A helical glutamate, met by an arginine, a histidine and other antibody side chains, is the most distinctive residue of this site on a Bro-N domain-containing protein from Collinsella.

Target sequence: MDSRDIEKWRVELDSYANVEDGVEYWLARDLMEPMGYTRWENFAEVVKRAKVSCETNKTPVDSHFRDTTKMITAGVAARAVKDYKLTRYACYLIAQNGDSNKQEIALAQAYFAVQTRRFHRSPG

Starting antibody Fv: VH: EVQLVQSGAEVKKPGASVKVSCKASGYTFTEHRIHWVRQAPGQGLEWIGGISPLFDWTIYRRKFQGRVTMTADTSTSTVYMELSSLRSEDTAVYYCARRIKYELDYWGQGTLVTVSS VL: DVQVTQSPSSLSASVGDRVTITCRSSQSLLNVSGIYVLSWYLHKPGKAPQLLIYEASNRFSGVPDRFSGSGSGTDFTLTISSLQPEDFATYYCMQSWDFPRTFGQGTKVEIK

In silico complex, binder last:
């Protein structure tokens, strides 16, 4: 694996980036395959751990993780969250809470950490 | 022109393995994942899984987990799908296809695998 | 798994006919970015399948403009405005909202 290979992989993650009202975000379901997850329930647990990390760091969770499923009954967790809108920082925390033995997760950590400080074009 | 060219038809006994190749040309091989889809006789299309040729990262449909292995060789721009412990219901035409975001935009010509006793 | 179901399973038509095929999903295929993650494919026996329509309504490069896709939520339609001899084939929709990717059972378009 050389530096050109890593750059090509960044193209895939860039292709999933969205901009809404000037704010960059990713959909959690779009990150599953790049991060090596095949079941939403397993990936959603990683997202939940990342939300705990966000709260522990005293950063507002709602600023970085936007749940797309509304509760229909009085606070019952019977309905699975369908997806999340995630800031770059949220994606970084997700990568930190993934299986550290996965090569996908290690590269995702580097991608989301580096990209937080740079001006970047929207993915093509 | 994007092309995916697959290896020829195979006849196998139950319990054997088959390895189908898919050679890509006309684009940068490592920039796109390759997915595999099969069609059993008289049936519709069934998604099997996919591979990133850049790092050999795979995703498999649960029913094939443990029986399917996908690999890539960047020096020949070729992806392989190996299916083991073959059963008669694995008789199908197997297609490789290039993934672009949510879709499968270019497909191989298909490889017939026949499993008979 | 997300299921998609096509209607009809087969149809007979003549060259020049307008043909419509429907695809119904067991759940909405709208993702949070406002994209309907449904695609349409054309398949002839012995040939590679061909992508026709992506994201419900966009024609893939090189696809003739007689092919169009429409729909929203759970209900989607592929329309062939004037059927040509090369359009006799089986058509499939595919959802990409969730894993596994799943296809409709197919709609065979036959010459009358």

All structures and binding effects here are computed by a model, not measured. H: and L: mark the heavy and light chains, and unprefixed residues belong to the target, including that glutamate, Glu33. Numbering is sequential along each chain, not by an antibody scheme. Each mutant is compared with the parent sequence, the best design up to that point.

## Mutant 1: two tryptophans

H:p.Phe55Trp with L:p.Val32Trp greatly reduces predicted binding. In the parent sequence, H:Phe55 lies against Met1, Asp5, Trp9 and Leu107, while L:Val32 meets Leu27, Thr68, Asp83 and Lys85. Either indole may be too bulky, but the mutant yields no reliable complex to check.

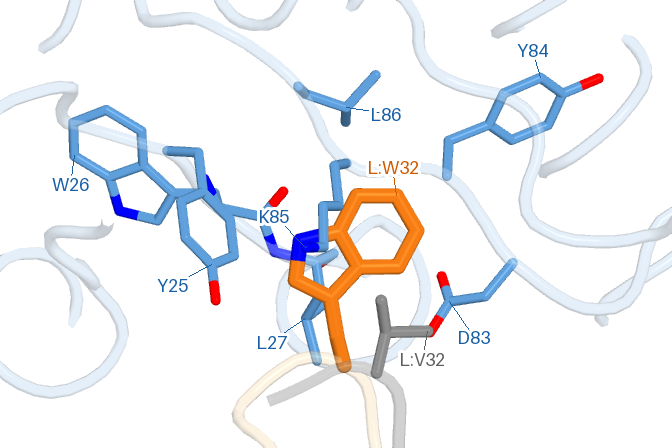
L:p.Val32Trp overlaid on the parent pose, with the old side chain gray, the new one orange and target residues, including Leu27, Asp83 and Lys85, blue. The close-ups each come from a single predicted structure, whose polar contacts are dashed; only those that persist from model to model count as bonds in the text.

## Mutant 2: shifting charge

Combining H:p.Thr28Glu, H:p.Ile59Glu, H:p.Arg99His and L:p.Trp97Gln gives a far poorer predicted binder, of uncertain placement. H:Arg99 originally pairs with Glu12 and Glu33, and H:Ile59 touches Glu33 and Thr38. Removing positive charge and adding negative charge there plausibly hurts, though losing the L:Trp97 contacts with Arg29 and Lys82 could contribute.

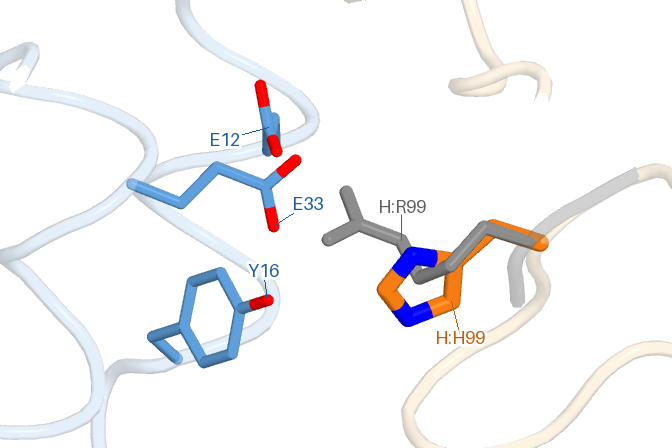
H:p.Arg99His overlaid on the parent pose, near Glu12, Tyr16 and Glu33.

## Mutant 3: smaller side chains

With H:p.Trp57Ser and L:p.Ser33Ala, computed binding goes up sharply. In CDR-H2, H:Ser57 hydrogen-bonds to Glu104, replacing a ring that covers Trp9, Gln103, Glu104 and Leu107, and H:Phe55 gains contact with Glu104. In CDR-L1, L:Ala33 trades a hydrogen bond to Tyr25 for packing against Tyr25 and Leu27. Less crowding or a better nonpolar match could explain the gain. Both mutations are carried forward.

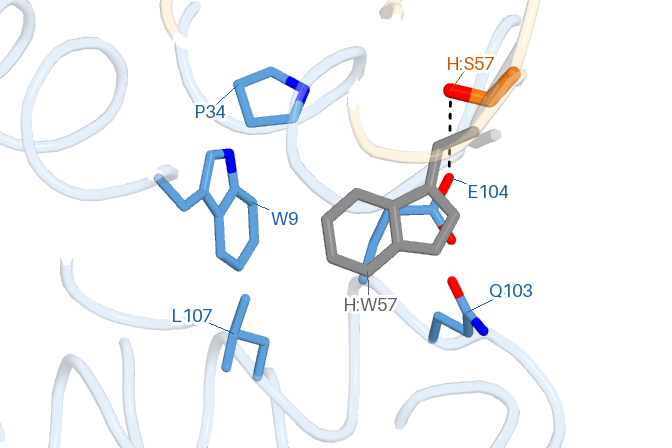
H:p.Trp57Ser with Trp9, Gln103, Glu104 and Leu107.

## Mutant 4: charges in three loops

H:p.Glu31Asp, H:p.Tyr102Arg, L:p.Asn31Lys and L:p.Ala33Glu are together predicted to impair binding severely. H:Tyr102 normally rests against Tyr16 and hydrogen-bonds to Asp30, while both light-chain positions touch Leu27. Charges probably suit that leucine poorly, although no dependable pose emerges.

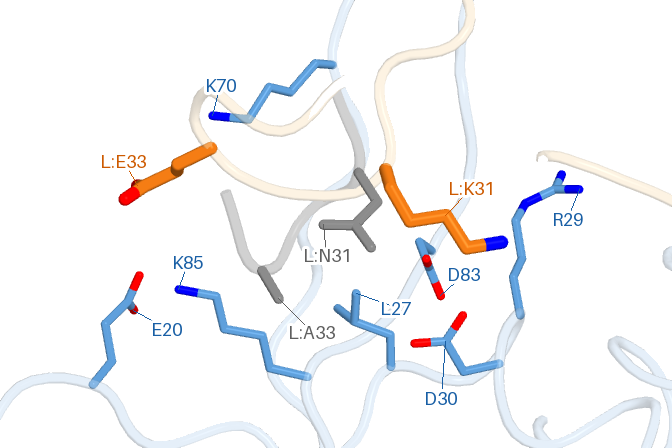
L:p.Asn31Lys and L:p.Ala33Glu with Leu27, Arg29 and Asp30.

## Mutant 5: neighbours in CDR-H1

Predicted binding drops steeply with H:p.Thr30Trp and H:p.Glu31Met. H:Thr30 only grazes Lys8, and H:Glu31 lies against Val11. These modest contacts do not explain so large a loss, and the new ones are unresolved.

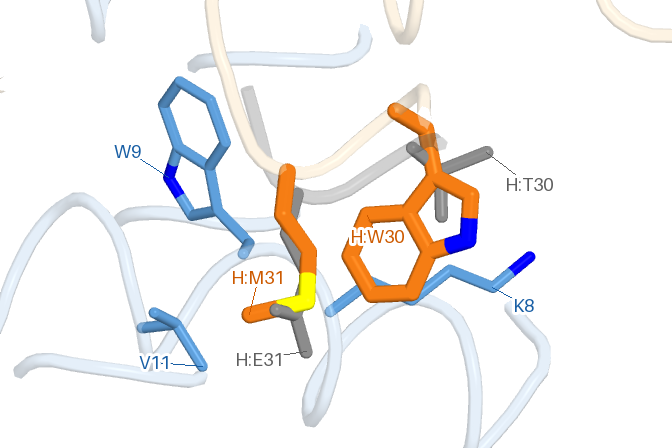
H:p.Thr30Trp and H:p.Glu31Met with Lys8, Trp9 and Val11.

## Mutant 6: heavy-chain rings

H:p.His32Trp plus H:p.Ser57His leaves predicted binding essentially unchanged. H:Trp32 reaches Val11, Glu12 and Ser15, where histidine only brushes Val11, and H:His57 keeps the hydrogen bond to Glu104. Lost packing of H:Leu54 on Lys8 and L:Trp97 on Arg29 may offset the additions. Neither mutation is kept.

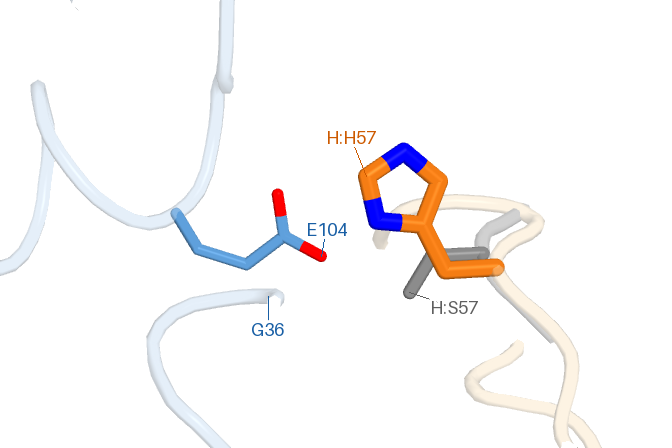
H:p.Ser57His with Gly36 and Glu104.

## Mutant 7: a hydroxyl and an acid

H:p.Tyr102Phe with L:p.Asp98Thr makes a much poorer predicted binder, with no trustworthy pose. Phenylalanine lacks the hydroxyl to bond with Asp30, whereas L:Asp98 has only marginal contact with Arg29 to lose. The hydroxyl is the likelier cause, but it is not isolated here.

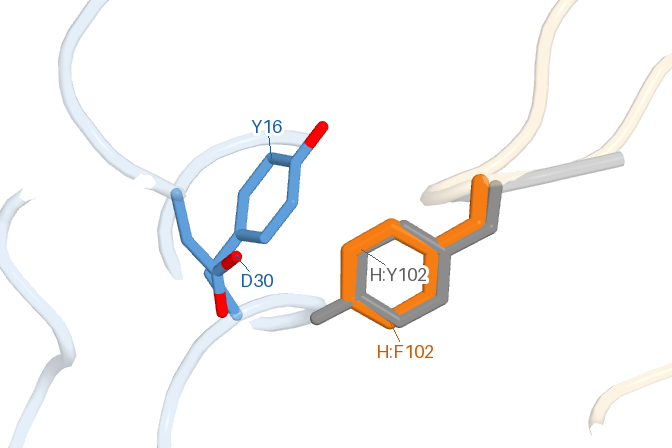
H:p.Tyr102Phe with Tyr16 and Asp30.

## Mutant 8: an amide in CDR-H3

H:p.Tyr102Asn alone sends computed binding far down, and the model cannot place the antibody reliably. Asparagine can donate a hydrogen bond, but probably lacks the reach and ring surface that let tyrosine engage both Asp30 and Tyr16.

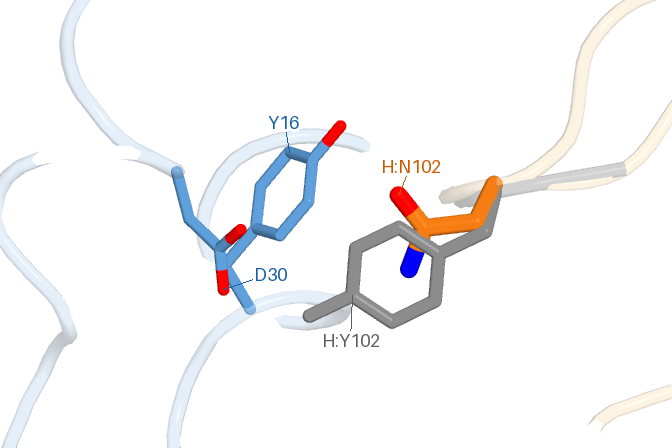
H:p.Tyr102Asn overlaid on the parent pose, beside Tyr16 and Asp30.

## Mutant 9: across the light chain

Predicted binding is greatly reduced by L:p.Asn31Phe, L:p.Val32Asp, L:p.Trp97Leu and L:p.Asp98Glu. The original residues contact Leu27 in CDR-L1 and Arg29 in CDR-L3. L:Val32 also touches Asp83, so an aspartate there may be repelled, though four mutations and an uncertain structure leave the cause open.

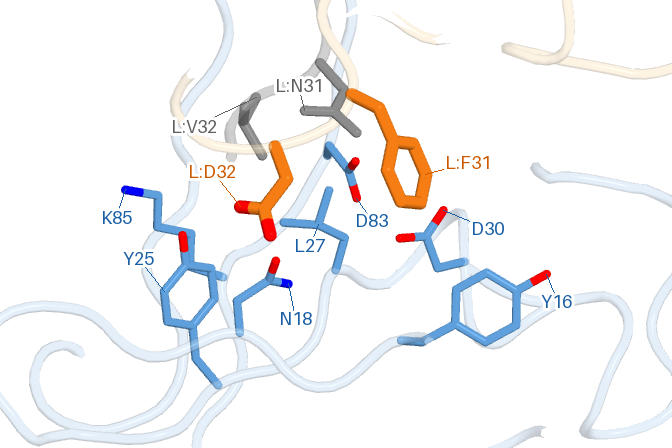
L:p.Val32Asp and L:p.Asn31Phe overlaid on the parent pose, near Leu27, Asp83 and Lys85.

## Mutant 10: four loops

H:p.Glu31Asp, H:p.Tyr102Arg, L:p.Ala33Ser and L:p.Trp97Val produce a far poorer predicted binder. H:Arg102 forms a salt bridge with Asp30 and a hydrogen bond to Asn18 but leaves Tyr16. L:Ser33 bonds to Tyr25, and L:Val97 gives up Arg29 and Val81. The antibody shifts, breaking the salt bridge from H:Arg33 to Glu33, and the new polar contacts apparently cannot compensate.

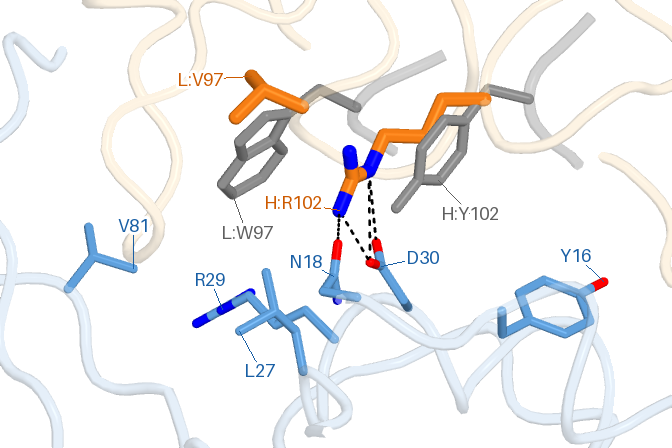
H:p.Tyr102Arg and L:p.Trp97Val with Tyr16, Asn18, Arg29 and Asp30.

## Mutant 11: similar shapes

Computed binding falls heavily with H:p.Tyr102Phe and L:p.Asn31Asp. The hydrogen-bond donor for Asp30 is removed again, and a charge replaces the neutral amide against Leu27. No reliable complex results, suggesting that preserving shape is not enough.

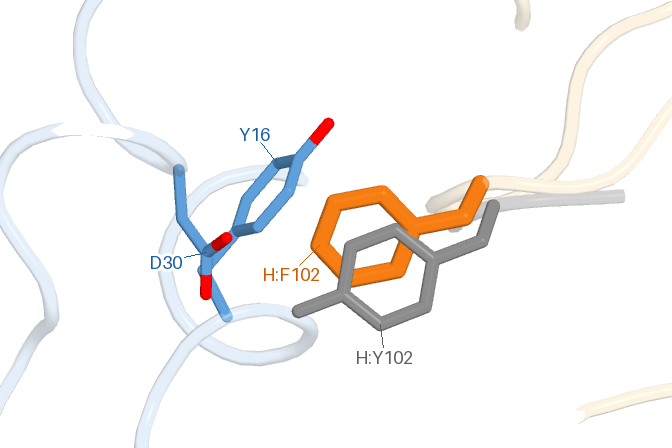
H:p.Tyr102Phe beside Tyr16 and Asp30.

## Mutant 12: a ring in each chain

H:p.Ile100His and L:p.Ala33Phe are predicted to impair binding greatly, leaving the pose unsettled. Phenylalanine may overfill the space alanine occupies against Tyr25 and Leu27. H:Ile100 has no consistent target contact, but replacing it could disturb CDR-H3.

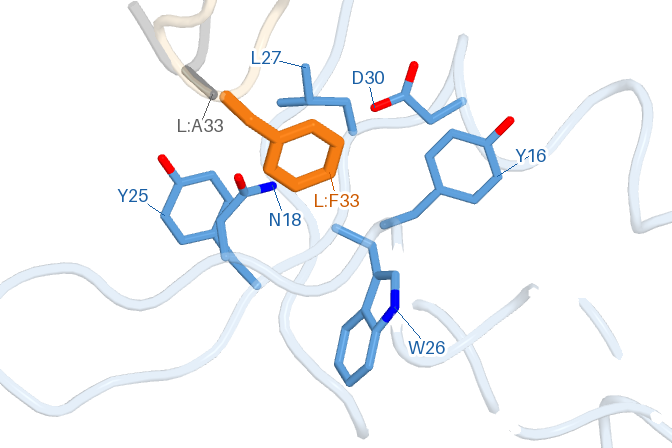
L:p.Ala33Phe overlaid on the parent pose, near Tyr25 and Leu27.

## Mutant 13: position 33 in both chains

With H:p.Arg33Tyr and L:p.Ala33Leu, predicted binding is much reduced. H:Arg33 forms salt bridges with Glu12 and Glu33, which tyrosine cannot reproduce, and leucine may crowd Tyr25 and Leu27. The new geometry is uncertain, and either mutation could be responsible.

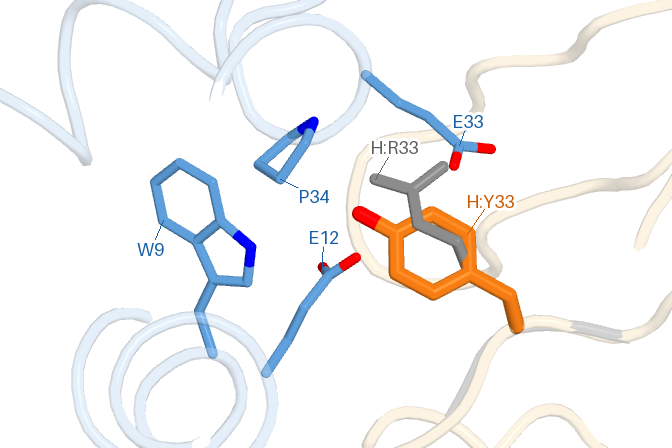
H:p.Arg33Tyr overlaid on the parent pose, near Trp9, Glu12 and Glu33.

## Mutant 14: one base for another

H:p.Arg99Lys improves predicted binding by itself. Arginine bridges Glu12 and Glu33, whereas lysine keeps the Glu33 pairing and hydrogen-bonds to Tyr16. Its compact charged tip may fit this acidic patch better. The mutation joins the parent sequence.

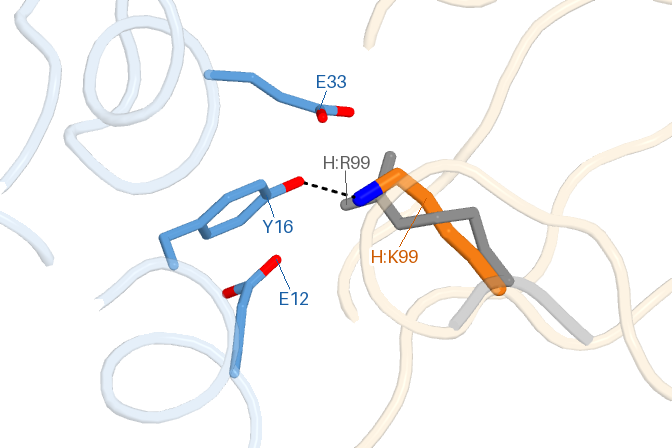
H:p.Arg99Lys with Glu12, Tyr16 and Glu33.

## Mutant 15: centre and flanks

H:p.His35Arg, H:p.Ser57Asn, L:p.Val32Leu and L:p.Ile35His together make a better predicted binder. H:Arg35 turns a faint contact with Glu33 into a salt bridge, while H:Lys99 switches from Glu33 to Glu12. L:Leu32 retains Leu27, Thr68 and Asp83 and exchanges Lys70 for Tyr84 and Lys85. H:Asn57 preserves the bond to Glu104, L:His35 remains marginal at Asn18, and L:Asp98 gains a salt bridge with Arg29. Fuller charge pairing and strand packing may both help. All four mutations are carried forward.

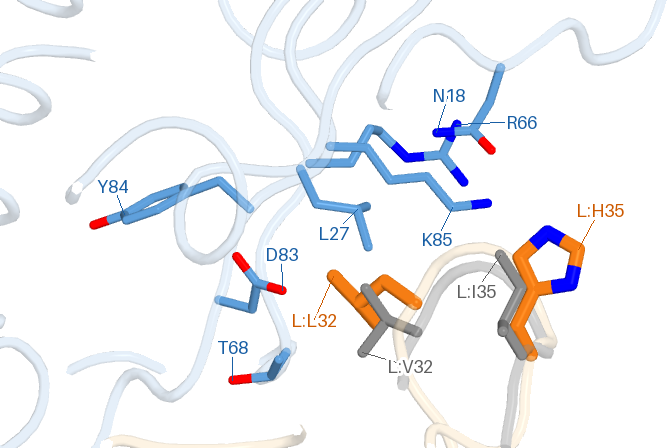
L:p.Val32Leu and L:p.Ile35His with Asn18, Leu27, Tyr84 and Lys85.

## Mutant 16: polar replacements

Computed binding goes down with H:p.Phe55His, H:p.Ile59Asn, L:p.Leu32Tyr and L:p.Trp97Gln. H:Asn59 adds a hydrogen bond to Glu33, and L:Tyr32 adds one to the Asp67 backbone. However, H:His55 loses Met1, L:Gln97 makes no stable contact, and L:Phe99 leaves Met32. The new bonds may not repay the cost of stripping water from polar groups.

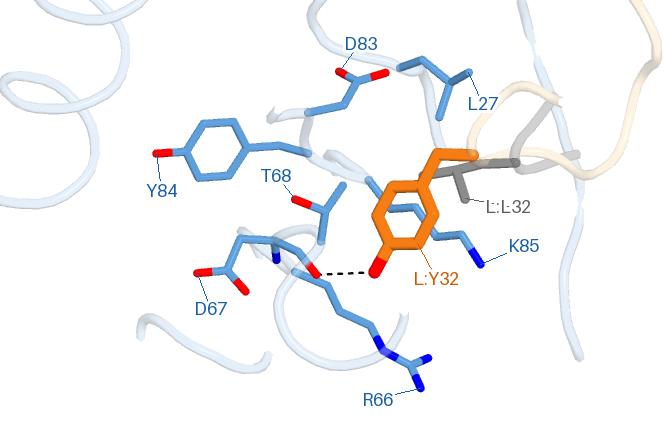
L:p.Leu32Tyr with Leu27, Asp67, Thr68 and Asp83.

## Mutant 17: two threonines

H:p.Ile59Thr with L:p.Leu32Thr reduces predicted binding. The threonines hydrogen-bond to Glu33 and Asp83 respectively, but give up packing against Thr38 and Tyr84. Although L:Gln27 gains a bond to Arg79, the Met1 and Met32 contacts and the Arg29 salt bridge disappear. Nonpolar packing again seems worth more than added hydrogen bonds.

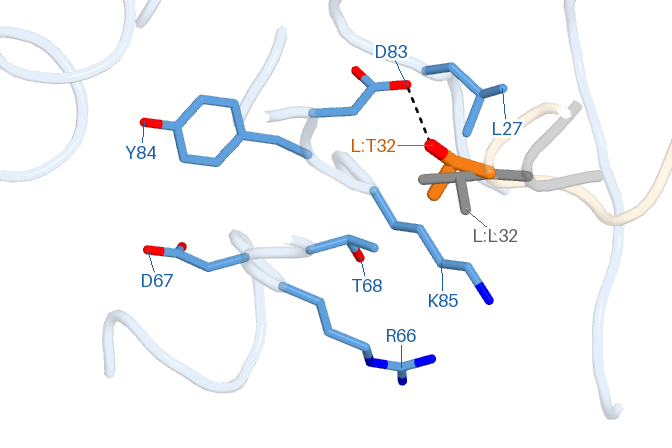
L:p.Leu32Thr with Leu27, Thr68, Asp83 and Tyr84.

## What the predictions favor

Mutant 15 is the best design overall and a far better predicted binder than the start. It carries H:p.His35Arg, H:p.Trp57Asn, H:p.Arg99Lys, L:p.Val32Leu, L:p.Ser33Ala and L:p.Ile35His.

Final sequence: VH: EVQLVQSGAEVKKPGASVKVSCKASGYTFTEHRIRWVRQAPGQGLEWIGGISPLFDNTIYRRKFQGRVTMTADTSTSTVYMELSSLRSEDTAVYYCARKIKYELDYWGQGTLVTVSS VL: DVQVTQSPSSLSASVGDRVTITCRSSQSLLNLAGHYVLSWYLHKPGKAPQLLIYEASNRFSGVPDRFSGSGSGTDFTLTISSLQPEDFATYYCMQSWDFPRTFGQGTKVEIK

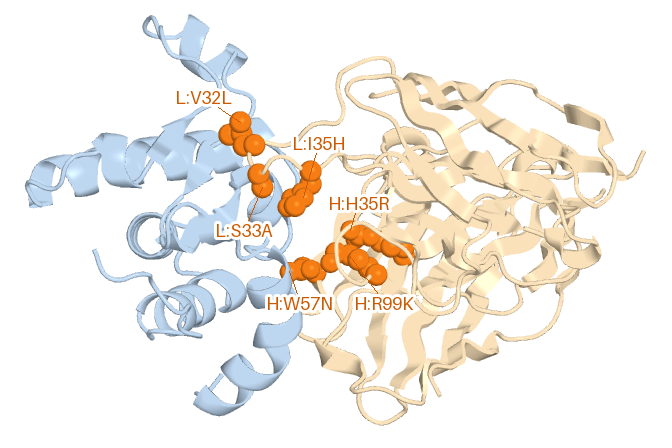
The final complex, with the target pale blue, the binder pale orange and side chains that differ from the start as orange spheres.

The predictions favor positive charge facing Glu12 and Glu33, supplied by H:Arg33, H:Arg35 and H:Lys99, alongside H:Tyr102 spanning Tyr16 and Asp30. Only the preferences for lysine over arginine at H:99 and tyrosine over asparagine at H:102 rest on single mutations. The rest are inferred from combinations.

On one flank, they favor H:Phe55 against Trp9 and Leu107, a small polar residue at H:57 for Glu104, and H:Ile59 against Thr38. On the other, they favor neutral L:Asn31, aliphatic L:Leu32 and small L:Ala33 around Leu27.

They argue against removing the central positive charges, replacing H:Tyr102, putting charge near Leu27 or bulk at L:33, and trading nonpolar packing for extra hydrogen bonds.